# A minibinder on a strand edge of NudI

The binder covered an exposed strand of the nucleoside triphosphatase NudI from Candidatus Cardinium, along with a neighbouring helix and a loop near the target's N-terminus. All structures and outcomes here were predicted by computation, and none was checked at the bench.

Target sequence: MALIFLEGCLMSFSDGLIEDFKPIYQIAVCYIVNKDGKVLLLKRDDSNLCGGKWCAPGGKLEKDETPIQTVIRETFEETAIQLNQAQLVFEQTVYMRLLQQETKQDAIDYILHLFKTIAFKDQPTITLNKEHTDYVWVNLQECNKLKVIPGGKELLQLCVSSTDTANLGKYLPLR

Starting binder, 66 residues: SIMKEFLKAAREFVAKQDNPDSPPTEEDAIKLKKLQKKLSKELRKKGYSVIIFLAGNLLMIIEKNQ

Predicted complex (target, then binder):
């Protein structure tokens, strides 16, 4: 049983593993997996933050939302794909600190909840809203050739189970 | 603390990435990697299992579940 490991993880962030970590929002994202094992990336509209860069479907948690509810809502808004909870696999919580250069600006802290779907049997139909201008289905190697948002390649690597993924720094095998 | 040393080195590294006249050197990257490895060892001794990335100016800390 992994009870001791789970307690250690909980204690590390509640006990200040990262000095003064104070998240101001939470994000949930989801890699939608097609029958070929590729994931859906969306190209952000040029008028938005990180415009022209590729990202997974997702967004900020609204008040009283769970991360699962956020993934389902944002995916439908952004792609018209209707997910249900049974299709979702939780992969990882990631604690983010955006490091600032300016002396008067504090670091921006947030939490990201990372999901993927079980593989779709049929290729889902994509209908984008105005927040995104294009979409693509990629594997990790194809993703490495794209201009993704900061951390996007690392997030996809965390979702892909392989020997190469086991070398992404120092982490323990899953149960 | 080693966390404080790591964070200071990460901020200095990010500052150099934004300065085209003085970009980060190979020595800067080696120093940061050594501090990251030392930090991970110290945290493991305390029972924490984490992975740390620096993606541009984004510090990513991942807790590994058993």
């Amino acid at each position: 049983m992994a009870l001791i490991f789970l307690e250690g993880c909980l204690m590390s962030f509640s006990d200040g593993l990262i000095e003064d970590f104070k998240p101001i929002y939470q994000i949930a994202v989801c890699y939608i997996v097609n029958k070929d094992g590729k994931v859906l990336l969306l190209k952000r509209d040029d008028s938005n933050l990180c415009g022209g860069k590729w990202c997974a479907p997702g967004g900020k948690l609204e008040k009283d939302e769970t991360p699962i509810q956020t993934v389902i809502r944002e995916t439908f808004e952004e792609t018209a794909i209707q997910l249900n909870q049974a299709q979702l696999v939780f992969e990882q919580t990631v604690y983010m600190r955006l490091l600032q250069q300016e002396t008067k600006q504090d670091a921006i802290d947030y939490i990201l909840h990372l999901f993927k779907t079980i593989a779709f049997k049929d290729q889902p139909t994509i209908t984008l809203n105005k927040e995104h201008t294009d979409y693509v289905w990629v594997n990790l190697q194809e993703c490495n050739k794209l201009k993704v948002i900061p951390g996007g390649k690392e997030l996809l690597q965390l979702c892909v189970s392989s020997t190469d993924t086991a070398n992404l720094g120092k982490y323990l095998p899953l149960r | 603390s080693i966390m404080k040393e790591f964070l200071k080195a990460a901020r200095e590294f990010v500052a150099k990435q934004d300065n085209p006249d003085s970009p980060p050197t190979e020595e800067d990257a080696i120093k940061l990697k050594k501090l990251q490895k030392k930090l991970s060892k110290e945290l493991r001794k305390k029972g924490y299992s984490v992975i740390i990335f620096l993606a541009g100016n984004l510090l990513m800390i991942i807790e590994k579940n058993q």

The binder had two helices followed by two strands. Its second strand paired with the target through backbone hydrogen bonds to Tyr95 and Arg97. Each variant was made from the best design so far, called the parent, and compared with it. Swaps always refer to binder residues.

## The paired strand and its surroundings

Val50→Trp + Ile62→Gln was expected to be a much weaker binder. In the parent, Val50 on the first strand grazed target Leu17, while Ile62 on the second rested against target Gln92, Val94 and Leu158. The model could not place the variant reliably. A polar amide may have suited that largely greasy patch poorly, or tryptophan may have been too bulky.

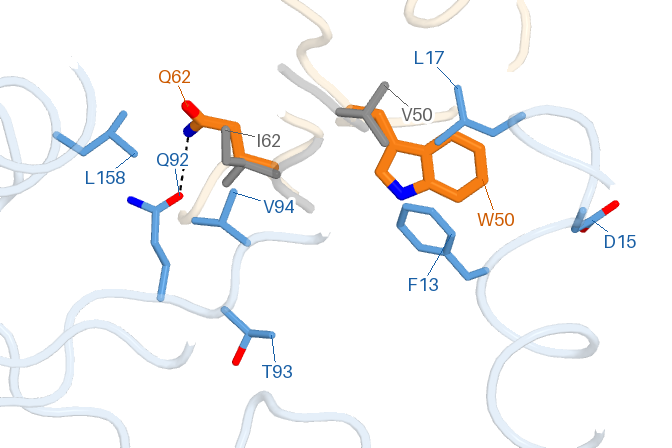
Ile62→Gln and Val50→Trp near target Leu17, Val94 and Leu158, with old side chains gray, new ones orange and target residues blue. Only one of the repeated predictions is pictured each time, with dashes for its possible hydrogen bonds; only those that persist from model to model count as bonds in the text.

Leu7→Arg made binding less likely, by the model. This first-helix leucine had lightly touched target Arg97, and the variant had no dependable pose. Bringing two positive charges together was a plausible cause.

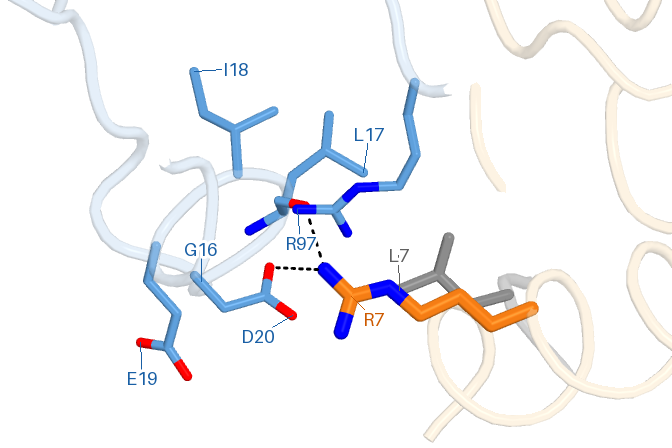
Leu7→Arg with target Ile18, Glu19 and Arg97.

Tyr48→His + Lys64→Leu left the predicted binding about the same. The loop tyrosine had leaned on target Ser12 and Leu17, whereas histidine only brushed Gly8, Cys9 and Ser12. Leu64 lost the lysine's faint contacts. The binder shifted, and its Asn57 gained a hydrogen bond to the backbone of target Leu99, perhaps compensating.

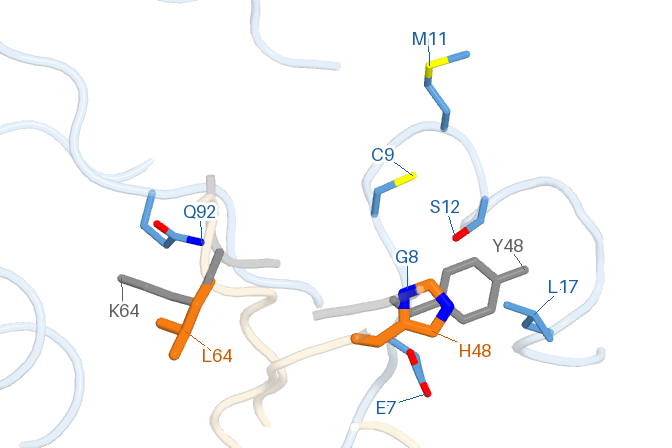
Tyr48→His and Lys64→Leu with target Cys9, Ser12, Leu17 and Gln92.

With Leu59→Val, the design was about as likely to bind, by the model. Valine kept the backbone hydrogen bond to target Arg97, but its packing moved from Arg97 to Leu99 as the pose adjusted. Valine suits strands, and either small hydrophobic residue seemed adequate here.

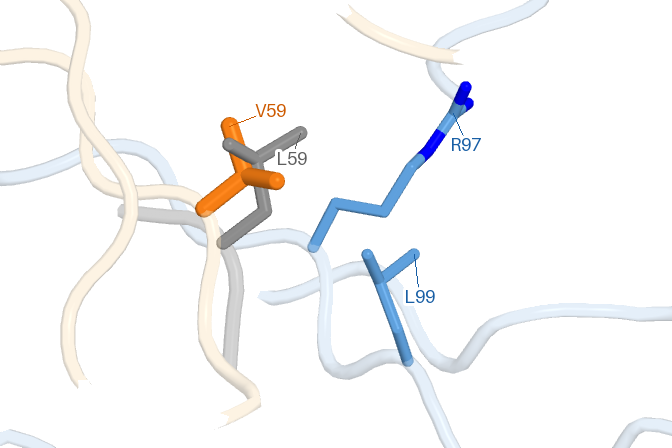
Leu59→Val beside target Arg97 and Leu99.

Lys4→Asn + Ala15→His + Ile61→Trp was expected to bind about as well as the parent. The first two positions, both helical, had little contact before or after. Ile61 had touched target Ile18; tryptophan spread across Leu17, Phe21, Tyr95, Met96 and Arg97 and kept the backbone bond to Tyr95. However, the binder moved, and its Glu63 lost a backbone bond to target Gln92. Broader contact brought no net gain.

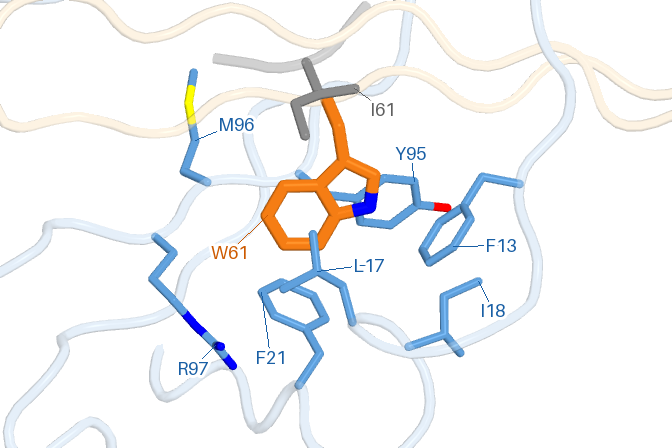
Ile61→Trp among target Leu17, Phe21, Tyr95 and Arg97.

Arg44→His + Ala55→Ser + Leu59→Asp was far less likely to bind, by the model, and no trustworthy complex emerged. Arg44 had made no lasting contact, and Ala55 had skimmed target Pro150, Gly151 and Glu154. Aspartate at 59 might look attractive beside target Arg97, but it favors strands poorly and removes hydrophobic packing. It was a reasonable suspect, though never tested alone.

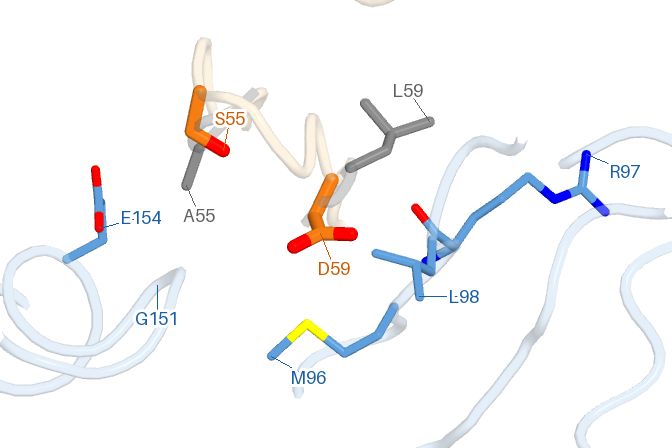
Leu59→Asp and Ala55→Ser, laid onto the parent's pose, near target Arg97, Gly151 and Glu154.

For Val50→Glu + Ile51→Phe, the prediction was a much weaker binder. These first-strand residues had only grazed target Leu17 and Leu168, respectively, and the variant's placement was uncertain. Such faint contacts explained little; the new charge or bulk may have disturbed the binder's own fold.

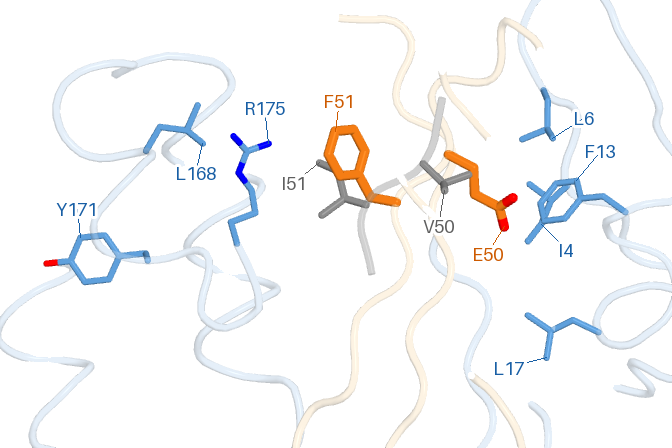
Val50→Glu and Ile51→Phe with target Phe13, Leu17 and Leu168.

Ile61→Leu made no real difference to the likelihood of binding, by the model. In a shifted pose, leucine kept the contact with target Ile18 and the backbone bond to Tyr95, and also nestled against Phe13, Leu17 and the Tyr95 residue itself. This position appeared to tolerate hydrophobic side chains of varied shape.

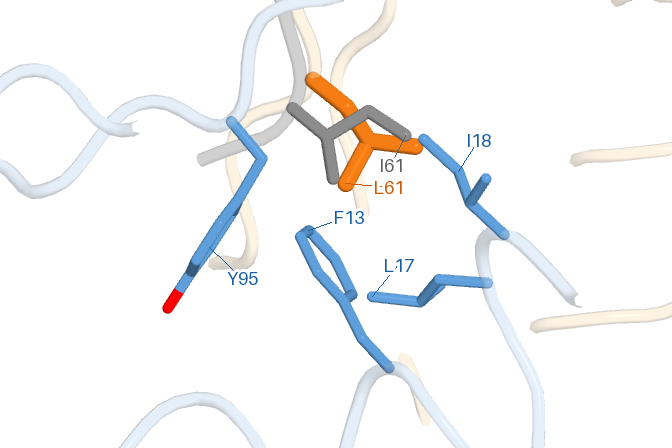
Ile61→Leu among target Phe13, Leu17, Ile18 and Tyr95.

## The first helix and the ends of the second strand

Ala10→Asp + Ala15→Gly was expected to be a far weaker binder. The alanines had just reached target Leu99 and Gln101, and the model found no convincing arrangement without them. Aspartate and glycine both favor helices less than alanine does, so the first helix may have been destabilized.

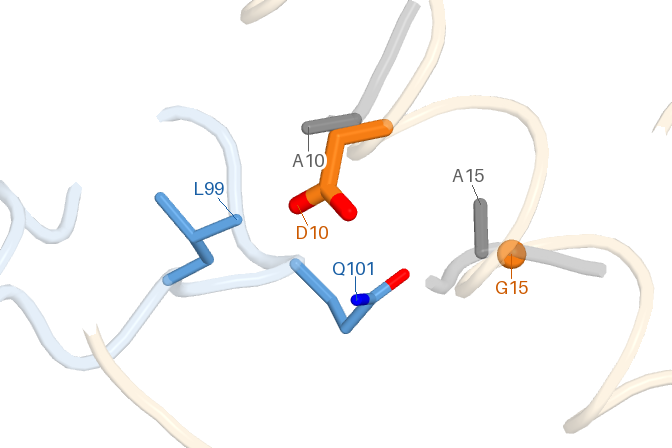
Ala10→Asp and Ala15→Gly, laid onto the parent's pose, near target Leu99 and Gln101.

Leu7→Phe + Glu63→Pro was expected to be a stronger binder and became the parent. Phe7 lay against target Arg97, which leucine had only skimmed; an aromatic face can pair well with arginine's flat, charged end. Pro63 gave up glutamate's hydrogen bond to target Ser12 and its contact with Phe13, but kept the backbone bond to Gln92 and met Tyr95. The pose shifted, and either swap could have supplied the gain.

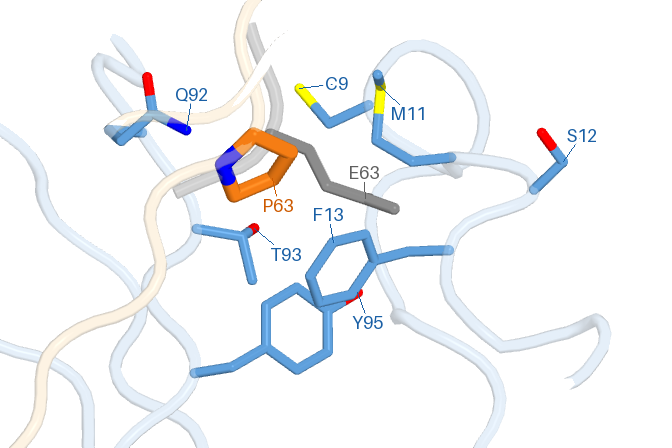
Glu63→Pro with target Ser12, Phe13, Gln92 and Tyr95.

Met3→Gln + Tyr48→His + Gly56→Glu raised the likelihood of binding, by the model, and all three swaps were carried forward. Met3 had rested on target Leu17 and Ile18. Glutamine still touched Ile18, and hydrogen-bonded to the backbones of Leu17 and Glu19, a good use of an amide beside an exposed loop. His48 kept contact with target Leu17 but lost tyrosine's bond to the Ser12 backbone. Glu56 reached target Pro150, where glycine had made no stable contact. The pose moved, and the credit could not be divided.

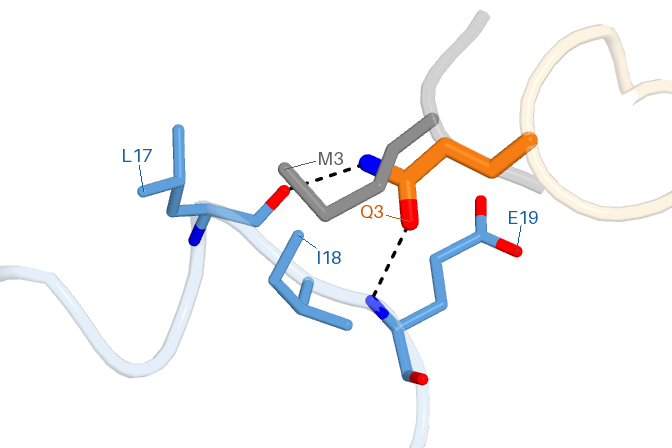
Met3→Gln beside target Leu17, Ile18 and Glu19.

## Between the target's strand and helix

Phe53→Leu + Ala55→Val + Met60→Arg gave a design predicted to be a much weaker binder, with no reliable pose. Phe53 had lain against target Glu154, with Ala55 nearby. Met60 had sat among target Val94, Met96, Gly151, Glu154 and Leu155. Burying arginine in that mostly nonpolar hollow was probably costly despite the nearby glutamate, although the other swaps may have contributed.

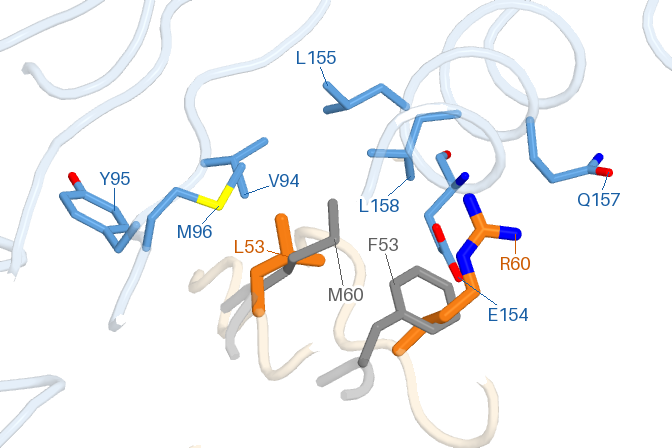
Phe53→Leu and Met60→Arg, laid onto the parent's pose, near target Val94, Met96, Glu154 and Leu155.

Leu54→Lys + Leu58→Val + Pro63→Asp was less likely to bind, by the model. Lys54 reached the target's tail at Leu174 and Arg175, where leucine had only brushed Leu99. The shorter Val58 retained target Met96, Leu98 and Pro150 but lost Tyr110, and Asp63 lacked proline's backbone bond to Gln92 and close contact with Tyr95. These losses along the paired strand apparently outweighed the new contacts.

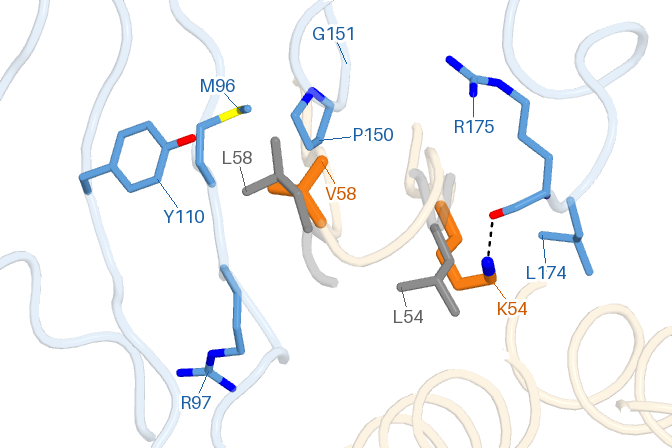
Leu58→Val and Leu54→Lys with target Met96, Tyr110, Pro150, Leu174 and Arg175.

## Around the target's N-terminal loop

Phe7→His + Leu43→Arg was expected to be a far weaker binder. His7 lost phenylalanine's contact with target Ile18 and only grazed Arg97. In the second helix, Arg43 traded packing against target Leu17 for a hydrogen bond to the Gly16 backbone. The binder shifted, and its Ser1 and Gln3 lost bonds to this loop. Polar groups seemed a poor substitute for hydrophobic cover here.

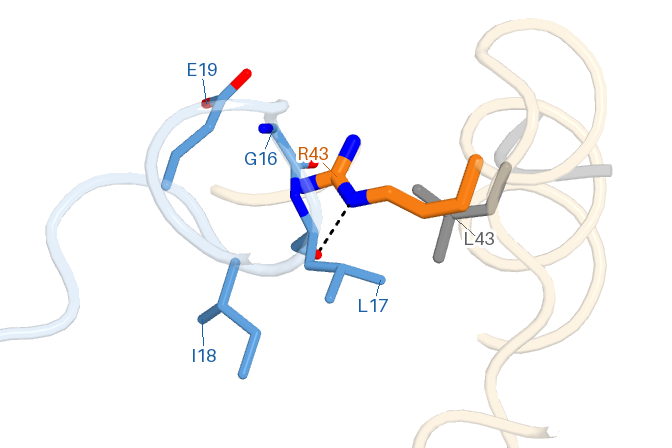
Leu43→Arg with target Gly16, Leu17 and Ile18.

Leu43→Phe yielded what was expected to be a stronger binder, and it became the parent. Both side chains rested against target Leu17, so the contacts alone did not explain the gain. The larger ring may have covered that leucine more fully.

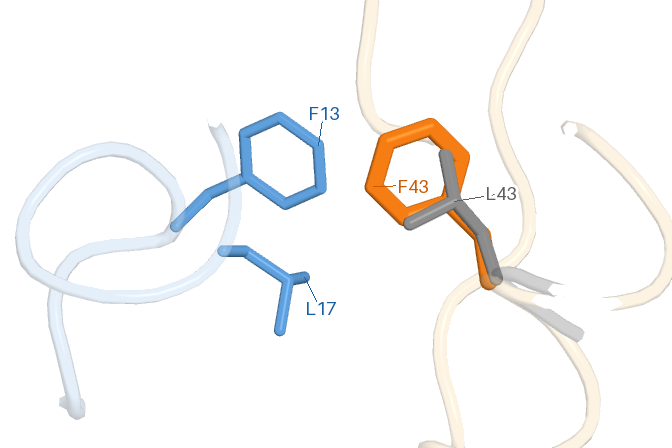
Leu43→Phe beside target Phe13 and Leu17.

Asp18→Ser + Val50→Tyr lowered the likelihood of binding, by the model. Binder position 18 merely exchanged a faint contact with target Gln100 for one with Gln101. Tyr50 kept valine's contact with target Phe13 and added Leu17, while binder Phe43 reached Ile18. These additions did not account for the decline, though crowding was possible.

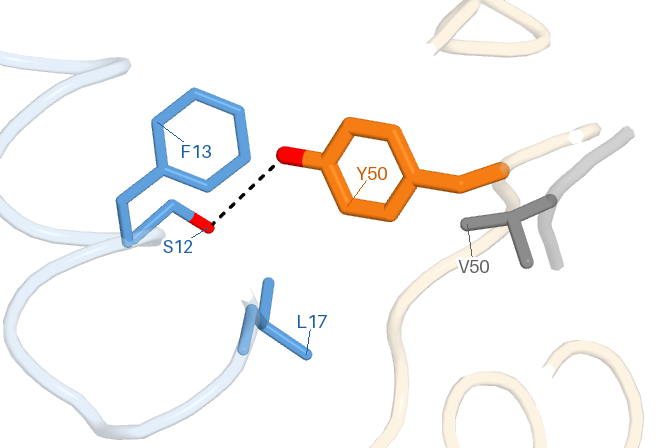
Val50→Tyr with target Ser12, Phe13 and Leu17.

His48→Phe + Asn57→Ile was much less likely to bind, by the model. Phe48 extended from target Leu17 to Ile18 and Tyr95. Ile57 kept the backbone pairing with target Leu99 and leaned against it, but could not make asparagine's side-chain hydrogen bond. As the pose moved, binder Gln3 lost its bonds to target Leu17 and Glu19 and bonded to Arg97 instead. The added nonpolar contact seemingly failed to repay those losses.

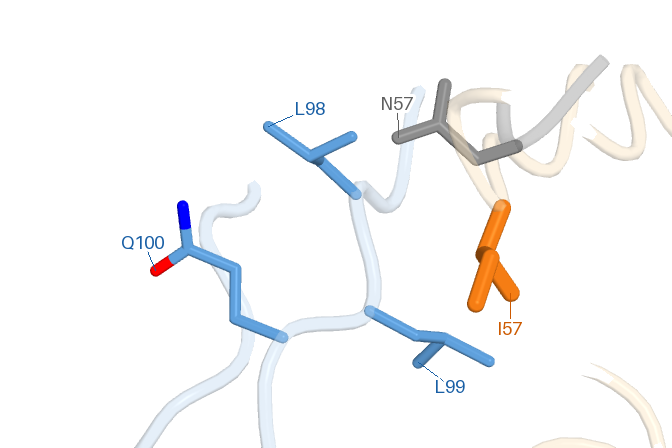
Asn57→Ile beside target Leu98, Leu99 and Gln100.

## What the NudI surface favors

The best design carried Met3→Gln + Leu7→Phe + Leu43→Phe + Tyr48→His + Gly56→Glu + Glu63→Pro. It was expected to be a much stronger binder than the start, and its interface was predicted with confidence.

Its sequence: SIQKEFFKAAREFVAKQDNPDSPPTEEDAIKLKKLQKKLSKEFRKKGHSVIIFLAENLLMIIPKNQ

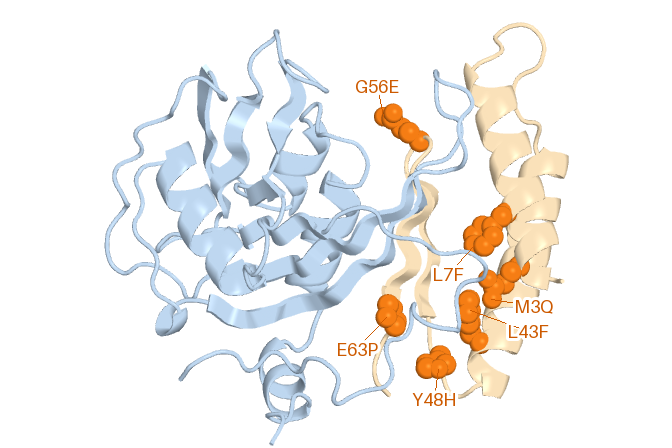
The final complex, with the target pale blue, the binder pale orange and side chains that differ from the start shown as orange spheres.

The predictions favored keeping binder residues 57 to 63 paired with the target's strand. Leu58, Met60 and Ile62 supplied hydrophobic side chains to the surface between that strand and the target's helix. Positions 59 and 61 were more forgiving, accepting valine and leucine, respectively.

At the target's N-terminal loop, the model favored phenylalanine at binder position 43 over Leu17, the only gain traced to a single swap. The best design also used amides at 3 and 57 to bond to the target's backbone. Phe7 and Pro63 helped as a pair, although Phe7 was not among the final design's firm contacts.

The predictions argued against arginine at binder position 7. With less certainty, because swaps came together, they disfavored charges at 43, 59 and 60, a polar residue at 62, shortening Leu58, replacing the compact Val50, and putting poor helix formers in the first helix. Extra contacts alone were no guide to stronger predicted binding.